# Side-chain changes in an antibody Fv modelled against a UTRA domain-containing protein

Target, a UTRA domain-containing protein from Propionibacteriales (possibly one domain of it): MDSHVLEAGHAPTPFTAAEIRDATRVGKSITRRVESAGAEPFLLISTYVECDDAGATLERSRRSLDGAPLGEPQVLKATWLDLQRHASFAAADTTIEPVRIETAIGPLDCLRYTVRDGGTDEIFWFATSLPGMPIQQLTRTDGQIVESVLVVDYTT

Starting Fv, heavy and light variable domains: VH: EVQLQQSGPELVKPGASVKVSCKASGYTFIKATIYWVKQSHGKSLEWIGYIYRHTRKTSYNQKFKGKATLTVDKSSSTAFMHLNSLTSEDSAVYYCARMYFDWFSFEHYWGQGTSVTVSS VL: DIVLTQSPASLAVSLGQRATISCKASQSLLKNGINHLNWYQQKPGQPPKLLIYAASFRMSAIPARFSGSGSGTDFTLNIHPVQEEDAATYYCQQGLEPPYTFGGGTKLEIK

Predicted structure:
């Protein structure tokens, strides 16, 4: 759980499984605004409802921008290593740059991961002070943003 | 909405080959895993293998090693299964399925199936 | 290979009653706190549809009358109350290690 490199030929992950675990307690909740081309924006709320040494259980729900529920919650169970692995990408396709950005939850020092896949880039910002999920993500196809996922609330 | 569209039915002779396609109709997540499953008429499901789109890493059921070859074409968002040296035992419906889980997504989709009939 | 044994092979259940389907694995499917057992529904002429993953977690569009339970080697799918649209074949499947095997299926009929 202390290696940032999970597979040969992969770029290092921004956090180890242990770092994610140690930064995560039951009740941790992250709210994101999701915007996709041609769709109404919504809020995606991820709440950690169970945590133990092996992993976590997350509840994810969708709400309209004014907070009304959009369908039923989804429950997901993952090990801490599974959560680290989400950020494990082939090194040949990945550029990592330190950046400081302004966000809805304040200024944050981040590692920006740009992952190339044909004509599409997935761009992730991992705040170094907030081990876990990226605080910001953009999907860009042929120079156009087609999806954005931006943190708007972060409760530990 | 993502849909998986498979190629149409195949009627082929013993010893021939077929290539079944599985095309995603929307955005294809970089780290998607594409699974292939065989179902003979009136029988249960058999896992053939998977291909991890991101790295093209494959894993095969030993029963299908040498029979099936899995590939992806990222530019067309299409996964392929090539079946060689066909016999009547290869007659089945073949499904592709896609599974993807990360911080934002949990997706599990199946194609409509492709019937392969091997007749002498 | 991990063998999954389903029982019964078929059952007929009255509308509104409980259907109970068993799946037994030849070895434990529990690893790192996660039971790697899935339940699928398949209607004639359709692809399989995932109902339950990790033994007990319902997919978001699946009605609450479907529930999964069990751990290790013994797993159960319950459907209560059974509705006409639930007539289908149900498969368990293990996702622990390749080859990712399926059970033999259980055909549910509504009386």
């Amino acid at each position: 759980m202390d290696s940032h490199v999970l597979e040969a030929g992969h770029a290092p992950t921004p956090f180890t499984a242990a770092e994610i675990r140690d930064a995560t307690r039951v009740g941790k909740s992250i709210t994101r605004r999701v915007e996709s081309a041609g769709a109404e924006p919504f809020l995606l709320i991820s709440t950690y409802v169970e945590c133990d040494d092996a992993g976590a259980t997350l509840e994810r729900s969708r709400r309209s921008l004014d907070g009304a529920p959009l369908g039923e919650p989804q429950v997901l169970k993952a090990t801490w290593l599974d959560l680290q692995r989400h950020a494990s990408f082939a090194a040949a396709d990945t550029t990592i740059e330190p950046v400081r950005i302004e966000t809805a939850i304040g200024p944050l020092d981040c590692l920006r991961y740009t992952v190339r896949d044909g004509g599409t880039d997935e761009i992730f910002w991992f705040a170094t002070s907030l081990p876990g999920m990226p605080i910001q993500q953009l999907t860009r196809t042929d120079g156009q943003i087609v999806e954005s996922v931006l943190v708007v609330d972060y409760t530990t | 909405e993502v849909q998986l569209q498979q190629s149409g039915p195949e009627l082929v002779k013993p010893g021939a080959s077929v290539k079944v396609s599985c095309k995603a109709s929307g955005y294809t997540f970089i780290k998607a895993t594409i699974y292939w499953v065989k179902q003979s008429h009136g029988k249960s499901l058999e896992w053939i293998g998977y291909i991890y789109r991101h790295t093209r890493k494959t894993s095969y059921n030993q029963k299908f090693k040498g029979k099936a070859t899995l590939t992806v074409d990222k530019s067309s968002s299409t996964a392929f299964m090539h079946l060689n040296s066909l016999t009547s035992e290869d007659s089945a419906v073949y499904y592709c399925a896609r599974m993807y889980f990360d911080w934002f997504s949990f997706e599990h989709y199946w194609g409509q199936g492709t019937s392969v009939t091997v007749s002498s | 290979d991990i063998v999954l044994t389903q029982s019964p092979a078929s059952l007929a259940v009255s509308l509104g009653q409980r259907a109970t389907i068993s799946c037994k694995a030849s070895q434990s499917l529990l690893k790192n706190g996660i039971n790697h057992l899935n339940w699928y529904q398949q209607k004639p002429g359709q692809p399989p549809k995932l109902l339950i993953y990790a033994a007990s977690f319902r997919m978001s569009a699946i009605p609450a009358r479907f529930s999964g339970s069990g751990s290790g080697t013994d797993f159960t799918l319950n459907i209560h109350p059974v509705q006409e649209e639930d007539a289908a074949t149900y498969y368990c499947q293990q996702g622990l290690e390749p080859p990712y095997t399926f059970g033999g299926g259980t055909k549910l009929e509504i009386k």

Antibody residues are marked heavy or light and numbered sequentially along each chain; all other residues are the target's. At the site, heavy CDR3 meets Arg60 and a largely hydrophobic surface that includes Leu44, Leu76, Phe124 and Phe126. Heavy Arg53 and heavy Lys74 form salt bridges with Asp117, and the light chain lies along the strand bearing Val75 and Lys77.

All structures and binding effects here are computed, not measured. Each mutant is compared with the parent sequence, the best design up to that point.

## Heavy phenylalanine 104 to glycine and serine 105 to threonine

With these changes, predicted association deteriorates sharply. In the parent, heavy Phe104 packs against Leu44, Gln137 and Val149, and both backbones hydrogen-bond to Arg60. The mutant has no reliable pose. Glycine may empty a hydrophobic site and loosen the loop, but neither change is tested alone.

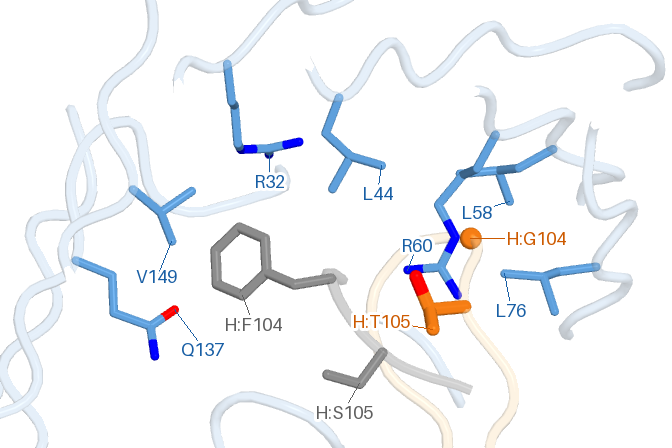
Heavy Gly104 and Thr105 overlaid on the parent pose near Leu44, Arg60 and Val149, with old side chains gray, new ones orange and target residues blue. In every panel, a dashed line is a polar contact in that particular model; a bond that most other predictions lack is treated as absent in the text.

## Light isoleucine 34 to glutamine

Where this change is made, predicted affinity slips. Light Ile34 rests against Lys77, whereas glutamine keeps no steady contact and the antibody adopts a different pose. A nonpolar side chain probably suits the lysine's aliphatic stem better.

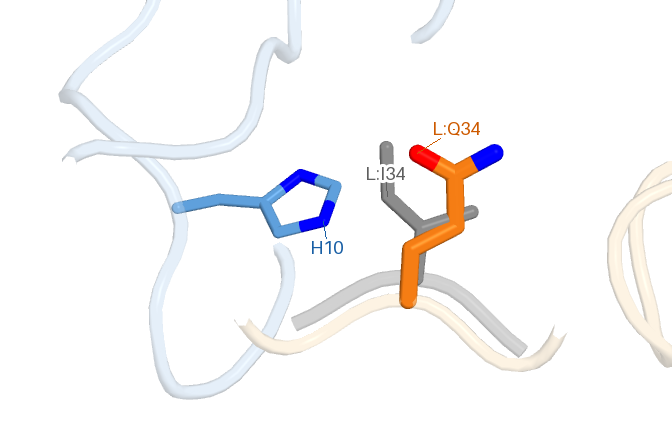
Light isoleucine 34 to glutamine, with the parent overlaid on the new pose and His10 drawn.

## Heavy phenylalanine 106 to asparagine and light phenylalanine 57 to asparagine

This mutant is predicted to bind far less well than the parent. Heavy Phe106 covers Gln74 and Leu76, and light Phe57 covers Val75 and Lys77. With small amides replacing both rings, no dependable pose emerges. Lost packing along this strand is a likely cause, though the changes cannot be separated.

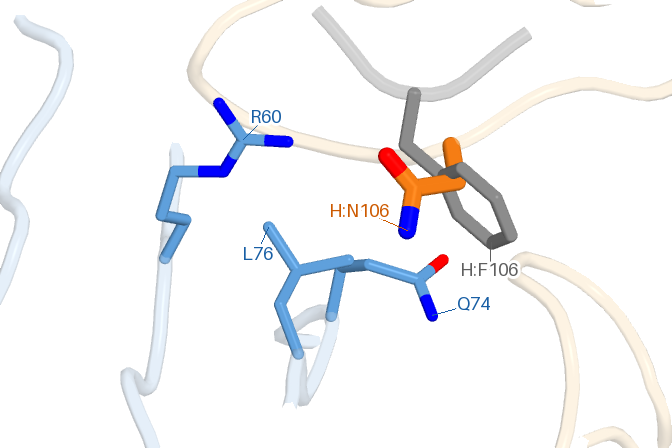
Heavy phenylalanine 106 to asparagine, overlaid on the parent pose beside Gln74 and Leu76.

## Light phenylalanine 57 to tyrosine

With tyrosine here, modelled association improves, and the change is carried forward. The old ring touches Val75 and Lys77; the new one packs on Val75, and its hydroxyl makes no evident hydrogen bond. The contacts do not explain the gain.

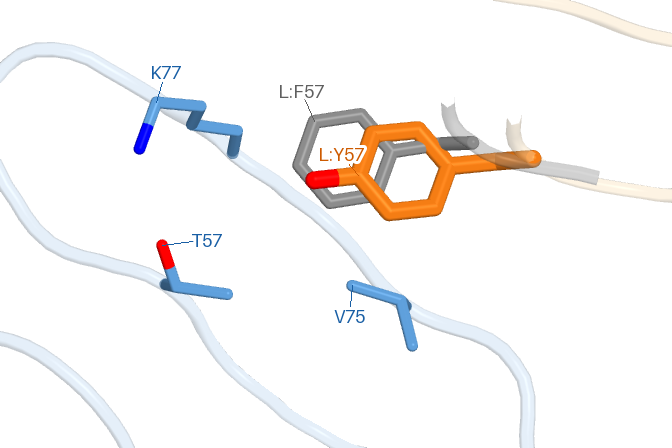
Light phenylalanine 57 to tyrosine beside Val75 and Lys77.

## Heavy phenylalanine 104 to valine

Where valine is introduced, predicted affinity climbs, and this mutant becomes the parent. In the preceding model, heavy Phe104 spreads across Arg32, Leu44, Pro134, Gln137 and Val149. Valine keeps only Leu44 and Val149. A compact hydrophobic group may fit these aliphatic partners more easily while still supplying the packing that glycine lacks.

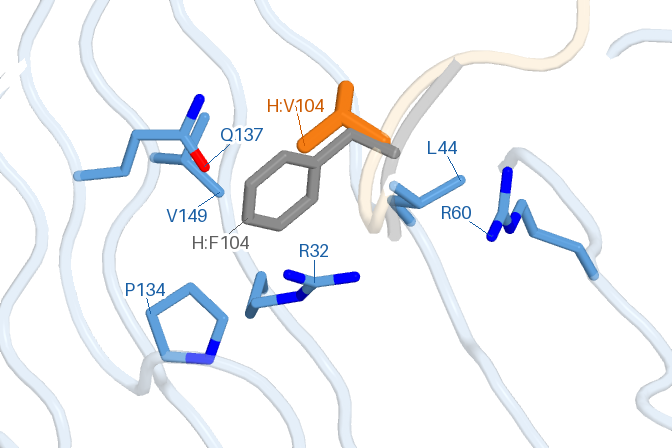
Heavy phenylalanine 104 to valine among Arg32, Leu44, Gln137 and Val149.

## Heavy aspartate 102 to glycine

The glycine mutant underperforms the parent in predicted binding. Its backbone still hydrogen-bonds to Arg60, but heavy Phe101 loses its backbone bond to His86 and heavy Phe106 leaves Leu76. New contacts with Glu122, Thr79 and Val75 do not compensate. Aspartate may help hold the loop's shape.

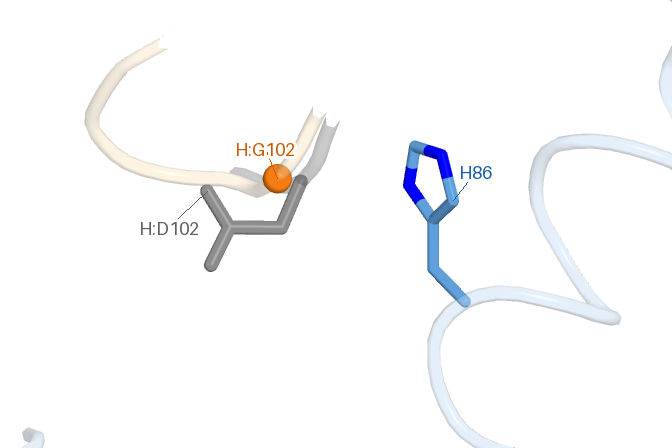
Heavy aspartate 102 to glycine near His86.

## Heavy phenylalanine 101 to tryptophan and light asparagine 32 to aspartate

With this pair, computed association improves, and both changes are kept. Heavy Trp101 retains the packing on Leu76, Ala78 and His86 and extends to Asp82, although the backbone bond to His86 goes. Light residue 32 only grazes Ala54 and Thr79 in either form. Backbone hydrogen bonds also appear from heavy Val104 to Arg60 and from light Arg58 and Ser60 to Gln74. The larger ring may fill its site better, but the gain belongs to the pair.

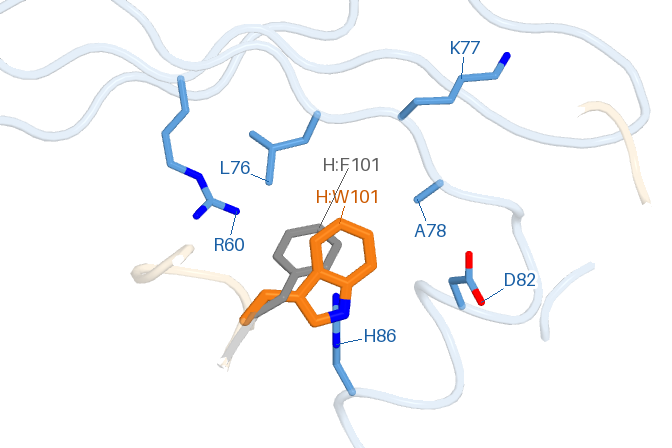
Heavy phenylalanine 101 to tryptophan among Leu76, Ala78, Asp82 and His86.

## Heavy tryptophan 103 to asparagine and light tyrosine 57 to serine

Where both changes are made, predicted affinity falls steeply. Heavy Trp103 sits among His86, Ala87, Phe124, Phe126, Met133 and Pro134, while light Tyr57 in this parent covers Val75 and Lys77. The mutant cannot be placed with confidence. Small polar groups probably replace neither ring's packing, though their separate effects are unknown.

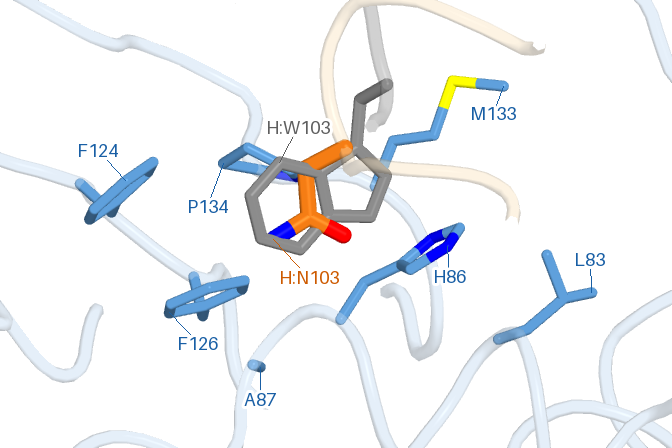
Heavy tryptophan 103 to asparagine among His86, Phe124, Phe126 and Met133.

## Light glycine 33 to asparagine

This mutant roughly matches the parent in predicted binding and is not retained. Glycine only brushes Lys77; asparagine hydrogen-bonds to Asp52, and light Asp32 settles against Thr79. A bond at the edge of the interface may do little more than replace one to water.

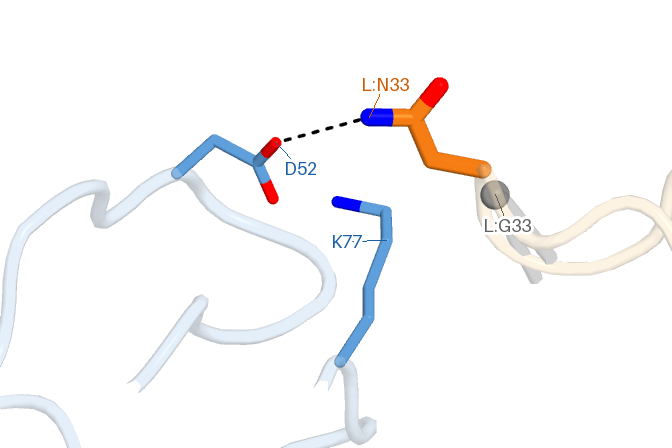
Light glycine 33 to asparagine near Asp52 and Lys77.

## Heavy tryptophan 103 to methionine

With methionine here, modelled association deteriorates greatly. The side chain keeps Met133 and Pro134 but trades His86, Ala87, Phe124 and Phe126 for Arg32, Gln137 and Val149, and its backbone bond moves from Arg32 to Arg60. Light-chain bonds to Gln74 and Lys77 are also lost. Hydrophobicity alone appears insufficient: this pocket seems to need a broad, rigid ring.

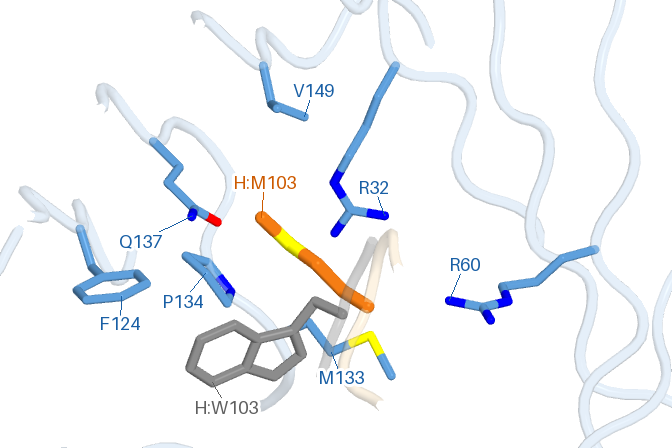
Heavy tryptophan 103 to methionine among Arg32, Phe124, Met133 and Pro134.

## Heavy histidine 54 to glutamine and aspartate 102 to asparagine

Where these changes are combined, predicted affinity declines. Heavy Gln54 still touches Ala90 but lacks histidine's hydrogen bond to its backbone. Heavy Asn102 keeps the backbone bond to Arg60, yet heavy Val104 loses its own, heavy Trp101 leaves Leu76, and heavy Lys31 no longer bonds to His86. Either the missing imidazole or the missing charge could be responsible.

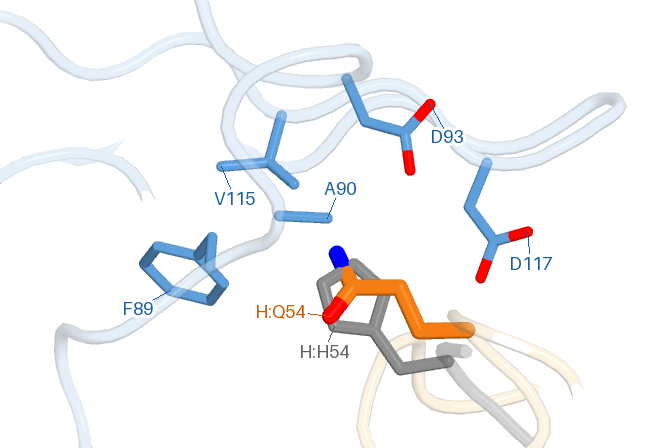
Heavy histidine 54 to glutamine near Phe89, Ala90 and Asp93.

## Light tyrosine 57 to arginine

The arginine mutant is expected to bind less well than the parent. It keeps Val75 but loses Lys77, and neighbouring light-chain contacts with Gln74, Lys77 and Ala78 disappear. A flexible, positive side chain is plausibly a poor neighbour for the lysine.

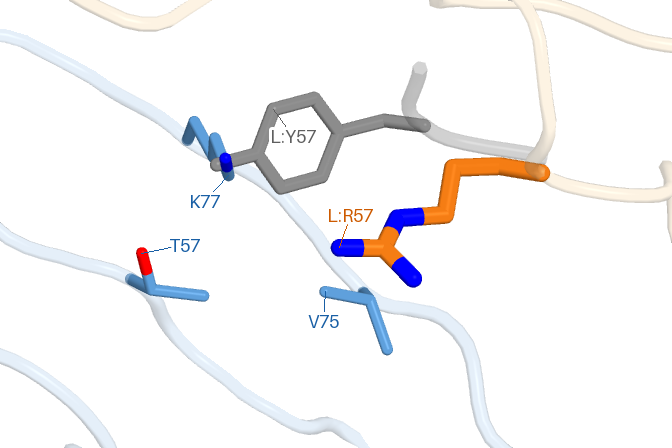
Light tyrosine 57 to arginine beside Val75 and Lys77.

## Light tyrosine 57 to phenylalanine

With phenylalanine restored, predicted association holds about level, and the parent keeps tyrosine. Both rings pack on Val75 and Lys77, although light Ser60 loses a hydrogen bond to Gln74. The ring seems to matter more than the hydroxyl, whose earlier advantage may depend on the surrounding sequence.

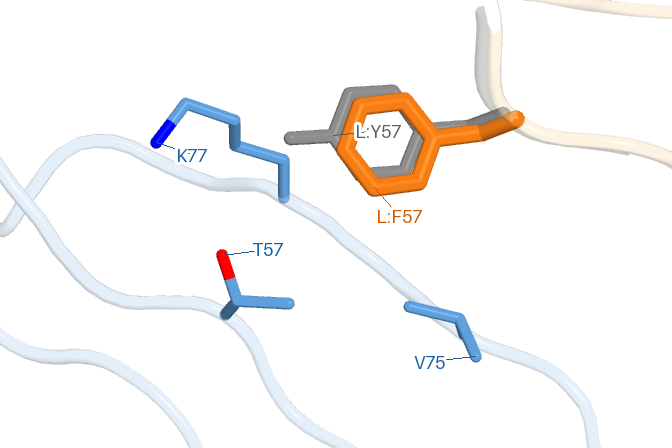
Light tyrosine 57 to phenylalanine beside Val75 and Lys77.

## Light tyrosine 53 to leucine

Where this framework change is made, computed affinity drops heavily. Light Tyr53 hydrogen-bonds to the backbone of Val75 and Lys77. Leucine's side chain cannot do so, and the mutant yields no trustworthy pose. The tyrosine probably fixes the light chain against this strand, though the roles of ring and hydroxyl are not separated.

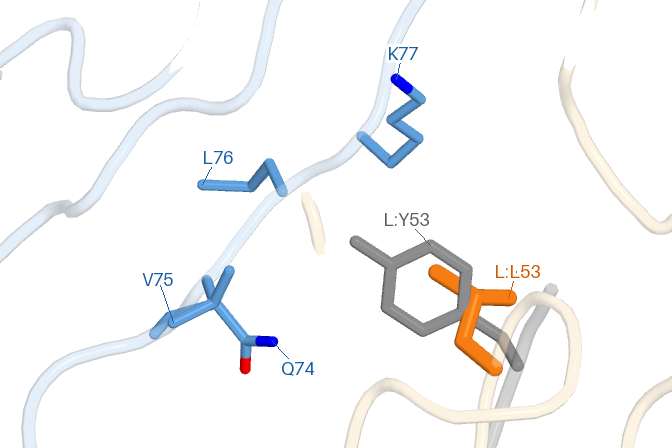
Light tyrosine 53 to leucine, overlaid on the parent pose beside Val75 and Lys77.

## Heavy histidine 54 to asparagine

This mutant falls short of the parent in predicted binding. Histidine packs on Ala90 and hydrogen-bonds to its backbone, whereas asparagine only skims Phe89, Ala90 and Asp93. The longer glutamine also misses that bond, suggesting that the imidazole's geometry matters as well as its reach.

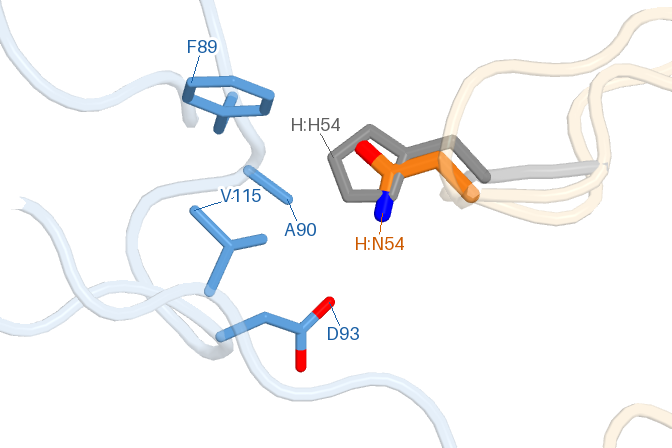
Heavy histidine 54 to asparagine near Phe89, Ala90 and Asp93.

## The resulting design

The best design carries heavy Trp101 and Val104 with light Asp32 and Tyr57. It has a confidently modelled interface and is predicted to bind far better than the starting Fv.

Final sequence: VH: EVQLQQSGPELVKPGASVKVSCKASGYTFIKATIYWVKQSHGKSLEWIGYIYRHTRKTSYNQKFKGKATLTVDKSSSTAFMHLNSLTSEDSAVYYCARMYWDWVSFEHYWGQGTSVTVSS VL: DIVLTQSPASLAVSLGQRATISCKASQSLLKDGINHLNWYQQKPGQPPKLLIYAASYRMSAIPARFSGSGSGTDFTLNIHPVQEEDAATYYCQQGLEPPYTFGGGTKLEIK

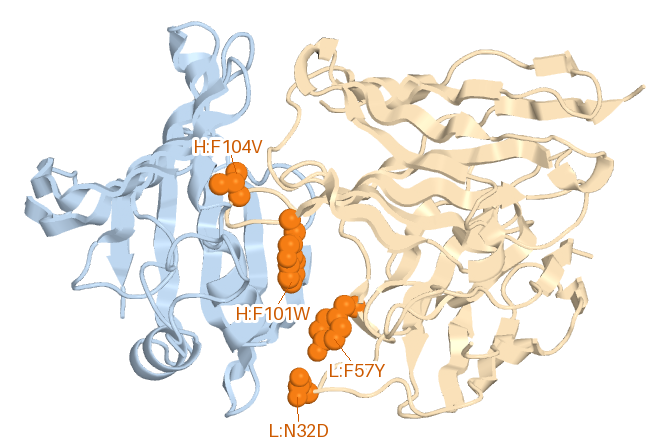
The final complex, with the target pale blue, the antibody pale orange and changed side chains as orange spheres.

## What the predictions favor

The predictions favor a heavy CDR3 with tryptophan at 103, in the pocket lined by Phe124 and Phe126, and a compact hydrophobic residue at 104, against Leu44 and Val149. Aspartate is preferred at heavy 102, where the loop's backbone engages Arg60. Rings at heavy 101 and 106 cover Leu76, although these positions are varied only alongside other changes.

Along the strand from Gln74 to Lys77, the models prefer tyrosine at light 53, an aromatic ring at light 57 and nonpolar isoleucine at light 34. Histidine at heavy 54 suits Ala90. The salt bridges to Asp117 are present in both the starting and final designs but are untested.

The predictions argue against replacing these rings with small polar or flexible side chains, putting glycine at heavy 102, or placing a positive charge at light 57. More contact is not always better: the smaller valine at heavy 104 is favored, while an added hydrogen bond at light 33 brings no clear predicted gain.